# Editing an antibody Fv against Usher syndrome type-1G protein

The target is a largely helical segment of Usher syndrome type-1G protein, a scaffold linked to inherited deafness and blindness.

Target sequence: ETSPLETFLASLHMEDFAALLRQEKIDLEALMLCSDLDLRSISVPLGPREKILGAVRRRRQAMERPPALEDTEL

Starting Fv: VH: QVQLVQSGPEVKKPGASVKVSCKASGYTFTDYAISWVRQAPGQGLEWLGWIDPESGETNYAQKFQGRVTMTTDTSTSTASMELRSLRSDDTAVYYCARSPNYTLPSRGGIRFLRLDPWGQGTLVTVSS VL: DIQMTQSPVSLSASVGDRVTITCRASQSIENLLNWYQQKPGRAPKLLIYYAGFLHTGGPSRFSGRGSETEFSLTISSLQPEDFATYYCQQDNSERLTFGQGTKLEIK

The two are predicted to dock like this:
């Protein structure tokens, strides 16, 4: 029932933006490509934009690292 | 929950036409585009084109220009693909798949075409 | 149209092996590359999107990397259910193209 997008936003306490993103046809996969320009263009305020984009960046970086390096640096 | 269910297999003779349908459920049909992809026996994947159910806009692969027509019926949440002037090398499994229906200003307005989910496939056999 | 070239075309490996499959684009596609897994008689399934994001519900042993023209899919420890054909697909134009596929077979 709960979409991957809603789950992602809930982890950031940004649930209130789920409807806006759905209205703009932005699913989770599209959100992973969004820049500040994209979120600003649909009127996401600066604070929430930075929080969402920070989480996107962290998720992208974690997936691009070799698994062995992830175990080495904590 | 999101499903694309396709019409059953078809057997056709060369020169005929075939129409494959794809019924969508579990999401708002007009929020996503529908792409069509085929796979000949033992071969890879070949894209035929997409249709935007909201606008009716289509984009066909150059190989199929003039032979393919894609349509949608929003009242039944159904996409259809018609391939005309069939040849034996059109024998393939034909898939519908859902693709995004948005653009991003930061990406120059390019439409994204990742495919999820896919229908179960429809075998079209063209033989004399 | 953007040409996608996969290598190897086929690969034999054992359960537990680490496997890497590559995909090369004829021009830069930034990070806009998707990977699909297809088992015999089944429709393809989205596995990795935009070079490195694992699709929801996908096994964590799959990872993707790359940008511009060079991309790879790695399976860190093969499981029996991973024997399938894998396709890359560029997502940087309105005209979608696939790699020719890599068939992963049990040794």
């Amino acid at each position: 029932e709960t979409s991957p997008l809603e789950t992602f936003l809930a982890s950031l306490h940004m649930e209130d933006f789920a409807a806006l993103l759905r209205q703009e046809k932005i699913d989770l996969e599209a959100l992973m490509l969004c820049s500040d320009l994209d979120l600003r263009s649909i009127s996401v305020p600066l604070g929430p934009r930075e929080k969402i984009l920070g989480a996107v960046r962290r998720r992208r970086q974690a997936m691009e690292r070799p698994p062995a390096l992830e175990d080495t640096e904590l | 929950q999101v499903q694309l269910v396709q019409s059953g297999p078809e057997v056709k003779k060369p020169g005929a036409s075939v129409k494959v349908s794809c019924k969508a459920s579990g999401y708002t049909f007009t929020d996503y585009a529908i792409s069509w992809v085929r796979q000949a026996p033992g071969q890879g994947l070949e894209w035929l084109g997409w249709i935007d159910p909201e606008s009716g806009e289509t984009n066909y692969a150059q190989k199929f220009q003039g032979r393919v027509t894609m349509t949608t019926d929003t009242s039944t949440s159904t996409a259809s693909m018609e391939l005309r002037s069939l040849r034996s090398d059109d024998t393939a499994v034909y898939y519908c798949a859902r693709s995004p229906n948005y653009t991003l200003p930061s990406r120059g307005g390019i439409r994204f075409l990742r495919l999820d989910p896919w229908g179960q496939g429809t075998l079209v056999t063209v033989s004399s | 149209d953007i040409q996608m070239t996969q290598s190897p075309v086929s690969l034999s490996a054992s359960v537990g092996d680490r496997v890497t499959i590559t995909c090369r684009a004829s021009q830069s596609i930034e990070n806009l590359l998707n990977w699909y897994q297809q088992k015999p008689g089944r429709a393809p399934k989205l596995l990795i999107y935009y070079a490195g994001f694992l699709h929801t519900g996908g096994p964590s042993r799959f990872s993707g990397r790359g940008s511009e023209t060079e991309f790879s899919l790695t399976i860190s420890s093969l499981q029996p259910e991973d024997f399938a054909t894998y396709y890359c697909q560029q997502d940087n134009s309105e005209r979608l193209t696939f790699g020719q596929g890599t068939k992963l077979e049990i040794k």

Numbering runs sequentially along each chain, not by an antibody scheme. The site combines acidic D27, E29 and D38 with nonpolar A30, M32, L33 and L37, flanked by K25 and by R59, R60 and M63. CDR-H3 lies along the stretch from K25 to D38, while CDR-L2 reaches toward M63. All structures and binding changes here are computed predictions, not experimental observations.

## VH L113G

VH L113, in CDR-H3, has no persistent contact with the target. With glycine the modelled interface improves, and this becomes the working design. G113 forms no stable contact either, while VH R114 stops packing against target E29 and VL Y49 leaves target M32. The contacts do not explain the gain; glycine may relieve crowding or ease the loop's conformation.

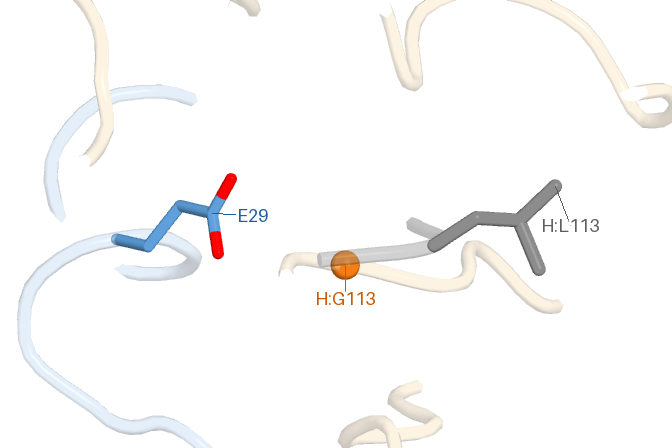
VH L113G near target E29, with the old side chain gray, the new one orange and target residues blue. The close-ups each come from a single predicted structure, whose polar contacts are dashed; the discussion ignores those that don't recur across predictions.

## VL Y49I

Framework residue VL Y49 rests against target E29. Isoleucine is predicted to be deleterious, so tyrosine stays. I49 still touches E29, and VH T30 gains a backbone hydrogen bond to target K25. A short, branched side chain probably fills this space less well than the tyrosine ring.

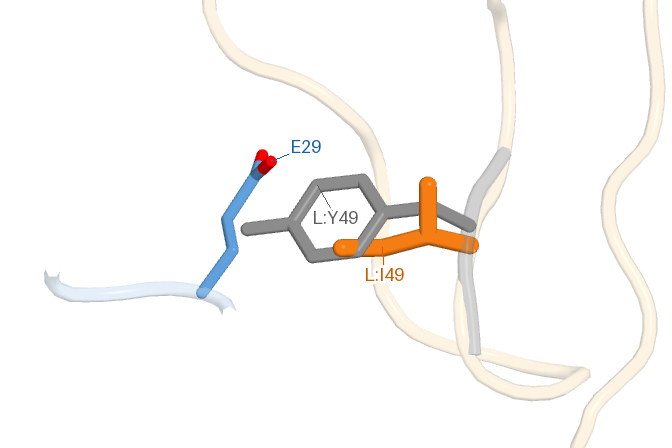
VL Y49I beside target E29.

## VH Y102D

VH Y102, in CDR-H3, lies against target K25 and A30. By the model, the aspartate design is much less likely to bind, and it is dropped. No reliable pose emerges. Plausibly, losing the ring removes packing while the added charge repels target D27 and E29.

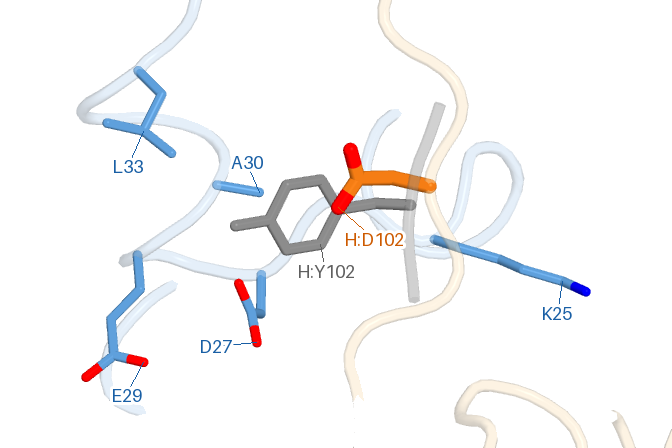
VH Y102D with target K25, D27, E29, A30 and L33.

## VH P105S

VH P105 contacts target L37 and D38 from CDR-H3. With serine the modelled interface deteriorates sharply, and proline is retained. The complex cannot be placed with confidence, so there are no new contacts to read. Proline likely supplies both a nonpolar surface and a stiff backbone.

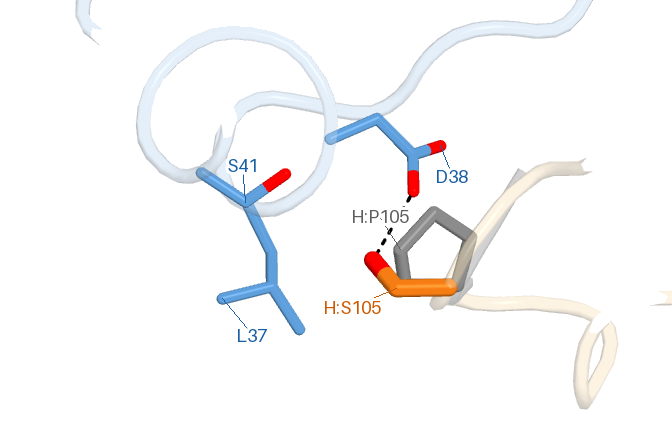
VH P105S with target L37, D38 and S41.

## VL F53L + D91Y

VL F53, in CDR-L2, touches target M32, R59 and M63; VL D91, in CDR-L3, has no lasting target contact. The pair is predicted to be beneficial, and both edits enter the working design.

L53 keeps R59 and M63 and trades M32 for target L28. Y91 lies against target E29 and hydrogen-bonds to it. VH Y102 gains hydrogen bonds to target D27 and E29, although VH E54 loses its salt bridge with target K25. Replacing a carboxylate with a hydrogen-bond donor near an acidic patch makes chemical sense, but neither edit can be credited alone.

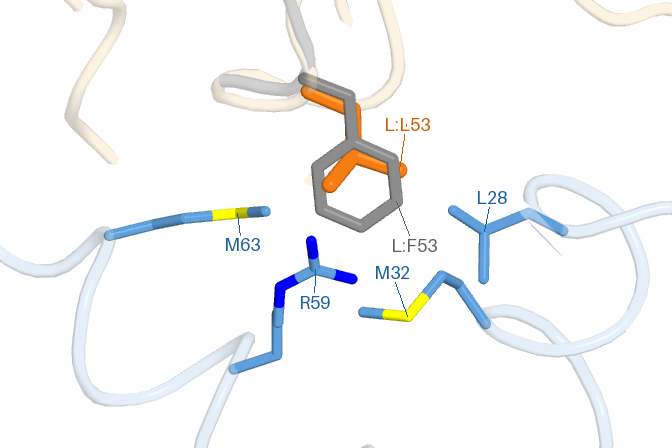
VL F53L with target L28, M32, R59 and M63.

## VL L32F + Y50L

VL L32, in CDR-L1, touches target L33. VL Y50, in CDR-L2, covers target M32, L33 and M63 and hydrogen-bonds to the M32 backbone. The modelled interface deteriorates, and neither edit is kept. F32 still meets L33, while L50 contacts target E29, M32 and L33 but loses M63 and the hydrogen bond. The missing hydroxyl may matter, though the bulkier F32 could also be responsible.

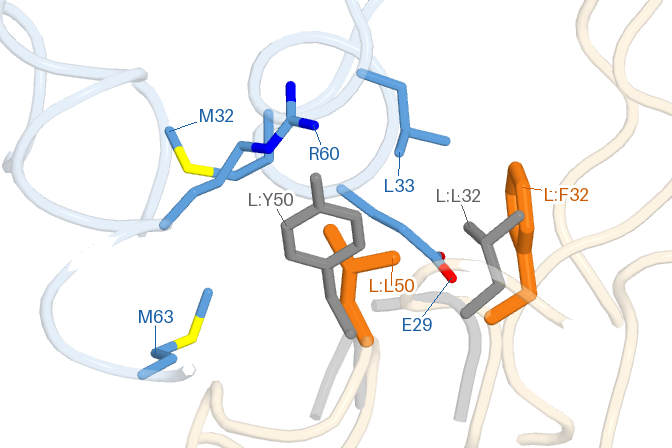
VL L32F + Y50L with target E29, M32, L33, R60 and M63.

## VL Y49H

VL Y49 again starts against target E29. Histidine is predicted to be strongly deleterious and is discarded. H49 keeps that contact and adds a hydrogen bond, but VH Y102 loses its own bond to E29, and VH P105 loses target D38. Taken with isoleucine, this suggests that tyrosine's size and shape support the surrounding interface.

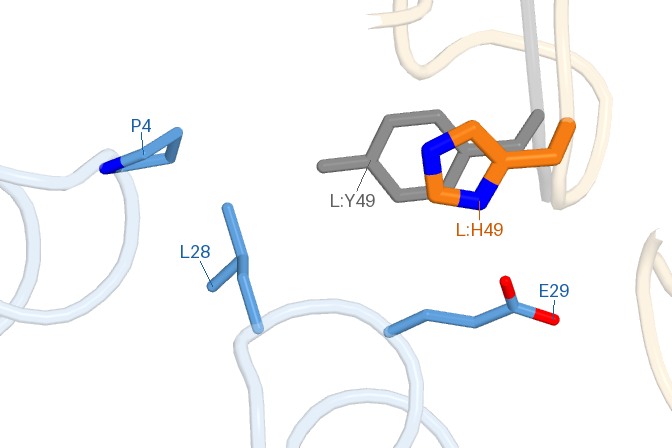
VL Y49H with target P4, L28 and E29.

## VH D31P

VH D31, in CDR-H1, touches target K25 and forms a salt bridge with it. Proline is predicted to be about neutral, and the working design keeps aspartate. P31 retains the contact without the charge pair. This peripheral salt bridge probably contributes little, or is offset by new contacts elsewhere, such as a hydrogen bond from VH R107 to the target L33 backbone.

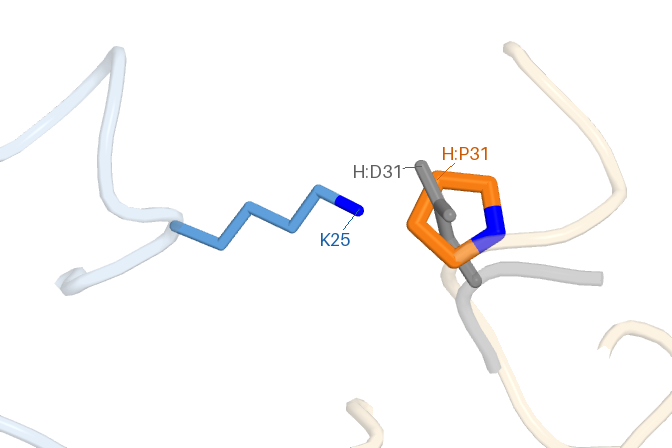
VH D31P beside target K25.

## VH Y102R

VH Y102 now hydrogen-bonds to target D27 and E29 and also touches A30 and L33. Arginine makes the design less likely to bind, by the model, so tyrosine remains. R102 does not pair with the acids; it lies against target K25 and bonds to its backbone. With either charge faring worse here, the site seems to prefer a neutral ring bearing a hydroxyl.

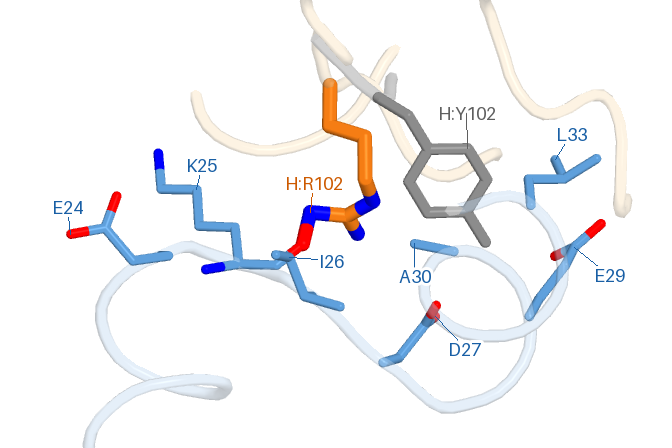
VH Y102R with target K25, D27, E29, A30 and L33.

## VH L104H

VH L104, in CDR-H3, sits against target L33 and D38. The modelled interface deteriorates markedly with histidine, which is not adopted. H104 hydrogen-bonds to D38 but gives up L33, while VH Y102 loses L33 and its bond to target E29, and VH P105 loses target L37. The polar gain apparently cannot repay the lost hydrophobic packing.

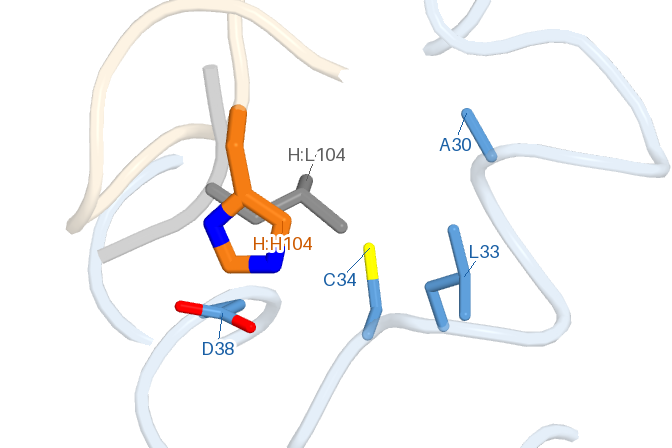
VH L104H with target A30, L33, C34 and D38.

## VH G113T

VH G113 only grazes target E29. Threonine is predicted to be deleterious, and glycine stays. T113 contacts E29 and hydrogen-bonds to it, so the contacts alone do not account for the decline. A β-branched residue may strain the loop where glycine fits easily.

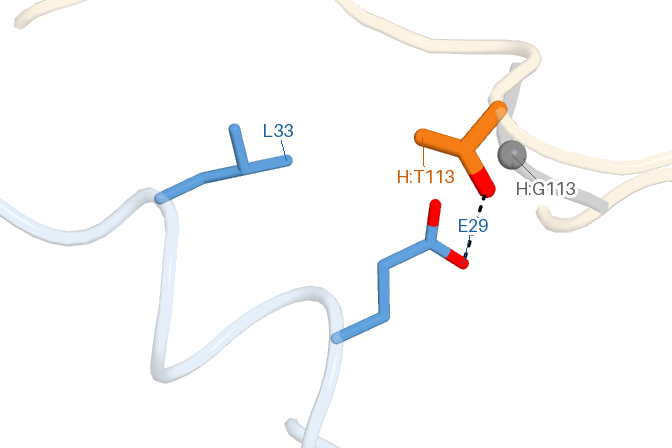
VH G113T with target E29 and L33.

## VH S106T + VL N31D

VH S106, in CDR-H3, hydrogen-bonds to target D38 through its side chain and backbone; VL N31, in CDR-L1, touches target R60. By the model, this design is far less likely to bind, and both edits are dropped.

T106 keeps the D38 bonds and adds target S35 and L37, while VL D31 forms salt bridges with target R59 and R60. However, VH Y102 loses target E29 and VH L104 loses D38. Gains at the edges may pull the center out of register, though the edits' effects cannot be separated.

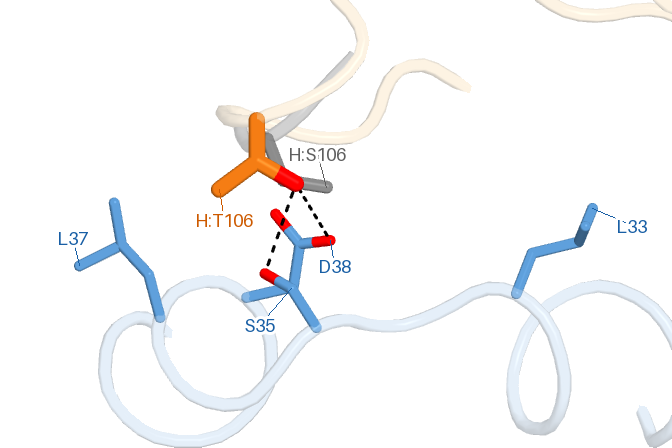
VH S106T with target L33, S35, L37 and D38.

## VH G113L

This edit restores the original leucine where VH G113 just brushes target E29. The modelled interface deteriorates, so glycine is retained. L113 now contacts target E29 and L33, and VH Y102 loses both, suggesting competition for space. Leucine and threonine alike imply that this position is best left without a side chain.

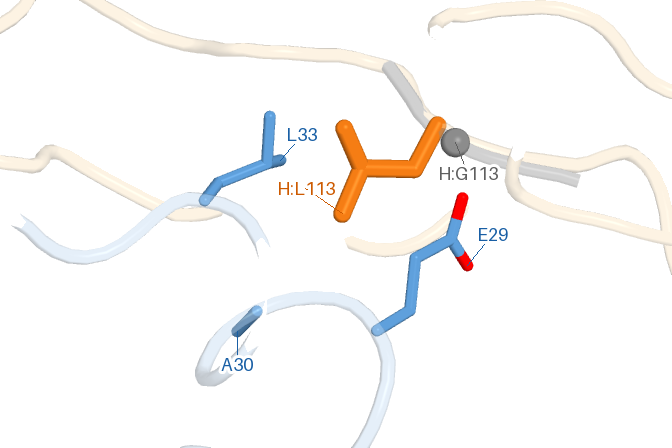
VH G113L with target E29, A30 and L33.

## VL N34R

VL N34, in CDR-L1, makes only glancing contact with target E29. Arginine is predicted to be highly deleterious and is set aside. R34 does form a salt bridge with E29, but VH Y102 loses target L33 and VH P105 loses target D38. The long side chain probably crowds a region where VH R114 already offers positive charge.

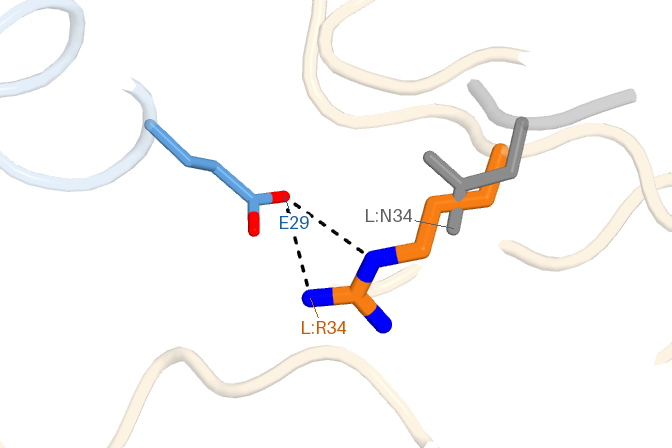
VL N34R beside target E29.

## VH P105N + VL Y50W

VH P105 meets target L37 and D38, while VL Y50 spans target M32, L33 and M63 and bonds to the M32 backbone. Together the edits make binding less likely, by the model, and neither is carried forward.

N105 exchanges proline's packing for a backbone hydrogen bond to D38. W50 spreads onto target V56, R59 and R60, losing L33 and the M32 bond, and VL L53 loses R59 and M63. Either edit could be costly, since designs changing each position have already fared worse.

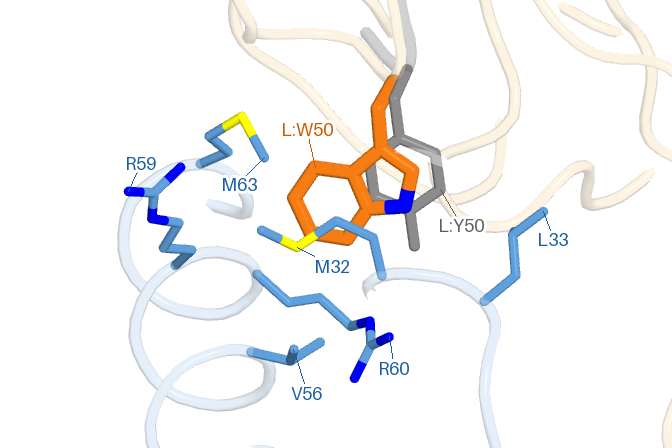
VL Y50W with target M32, L33, V56, R59, R60 and M63.

## VL R95P

VL R95, in CDR-L3, has no consistent contact with the target. Proline improves the modelled interface and joins the working design. P95 stays off the target too. Elsewhere, VL R65 gains contact with target R65, while VH Y102 loses target L33 and VL L53 loses target R59. These shifts offer no clear explanation; proline may help by stiffening CDR-L3.

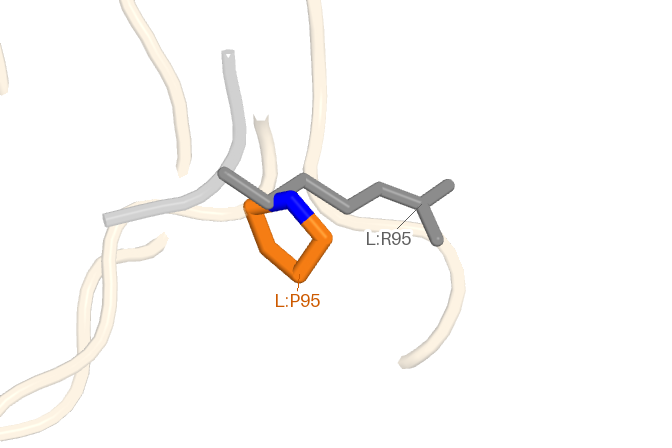
VL R95P, with no target residue close enough to draw.

## VH D116A + VL E30D

Neither VH D116, in CDR-H3, nor VL E30, in CDR-L1, holds a stable target contact. The pair is predicted to be deleterious, leaving the working design unchanged. The new residues also stay clear of the target. VH L104 gains target I26 and C34, but VH Y102 loses its hydrogen bonds to target D27 and E29. An indirect shift in CDR-H3 is plausible, though it cannot be assigned to either edit.

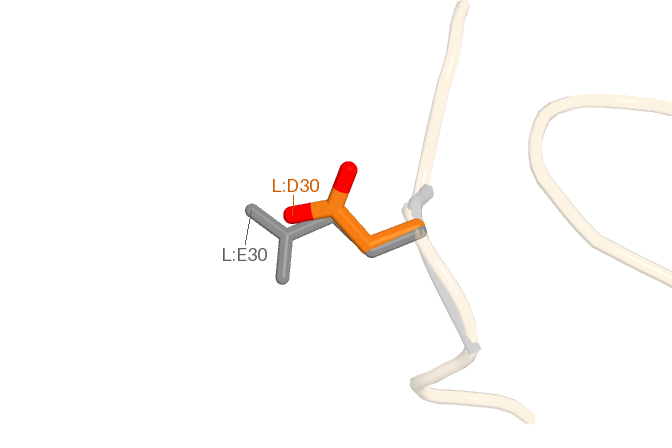
VL E30D, with no target residue close enough to draw.

## VH L113G + VL F53L + D91Y + R95P

This combination is the best design overall. Its interface is confidently modelled, and by the model it is much more likely to bind than the starting Fv.

Final sequence: VH: QVQLVQSGPEVKKPGASVKVSCKASGYTFTDYAISWVRQAPGQGLEWLGWIDPESGETNYAQKFQGRVTMTTDTSTSTASMELRSLRSDDTAVYYCARSPNYTLPSRGGIRFGRLDPWGQGTLVTVSS VL: DIQMTQSPVSLSASVGDRVTITCRASQSIENLLNWYQQKPGRAPKLLIYYAGLLHTGGPSRFSGRGSETEFSLTISSLQPEDFATYYCQQYNSEPLTFGQGTKLEIK

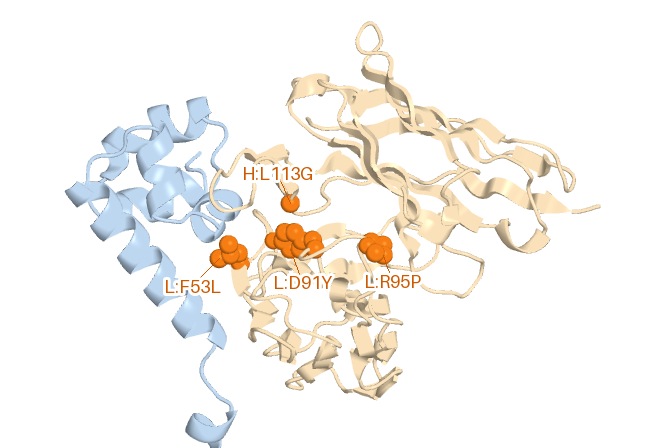
The final complex, with the target pale blue, the binder pale orange and side chains that differ from the start as orange spheres.

## What the target wants

The predictions favor tyrosines around target D27 and E29: VH Y102 and VL Y91 supply hydrogen bonds, and VL Y49 supplies packing, alongside salt bridges from VH R114. The patch at target L33 and L37 suits nonpolar VH L104, VH P105 and VL L32, with VH S106 hydrogen-bonding to target S35 and D38. Toward target M32 and M63, the favored design uses VL Y50 for packing and a bond to the M32 backbone, with VL L53 beside it. Glycine at VH 113 and proline at VL 95 appear to help through loop shape.

The predictions argue against charge at VH 102, polar replacements at VH 104 and 105, smaller side chains at VL 49, added bulk at VH 113 and arginine at VL 34. A new hydrogen bond or salt bridge is not expected to pay when it disturbs the existing fit around target E29, L33 and D38.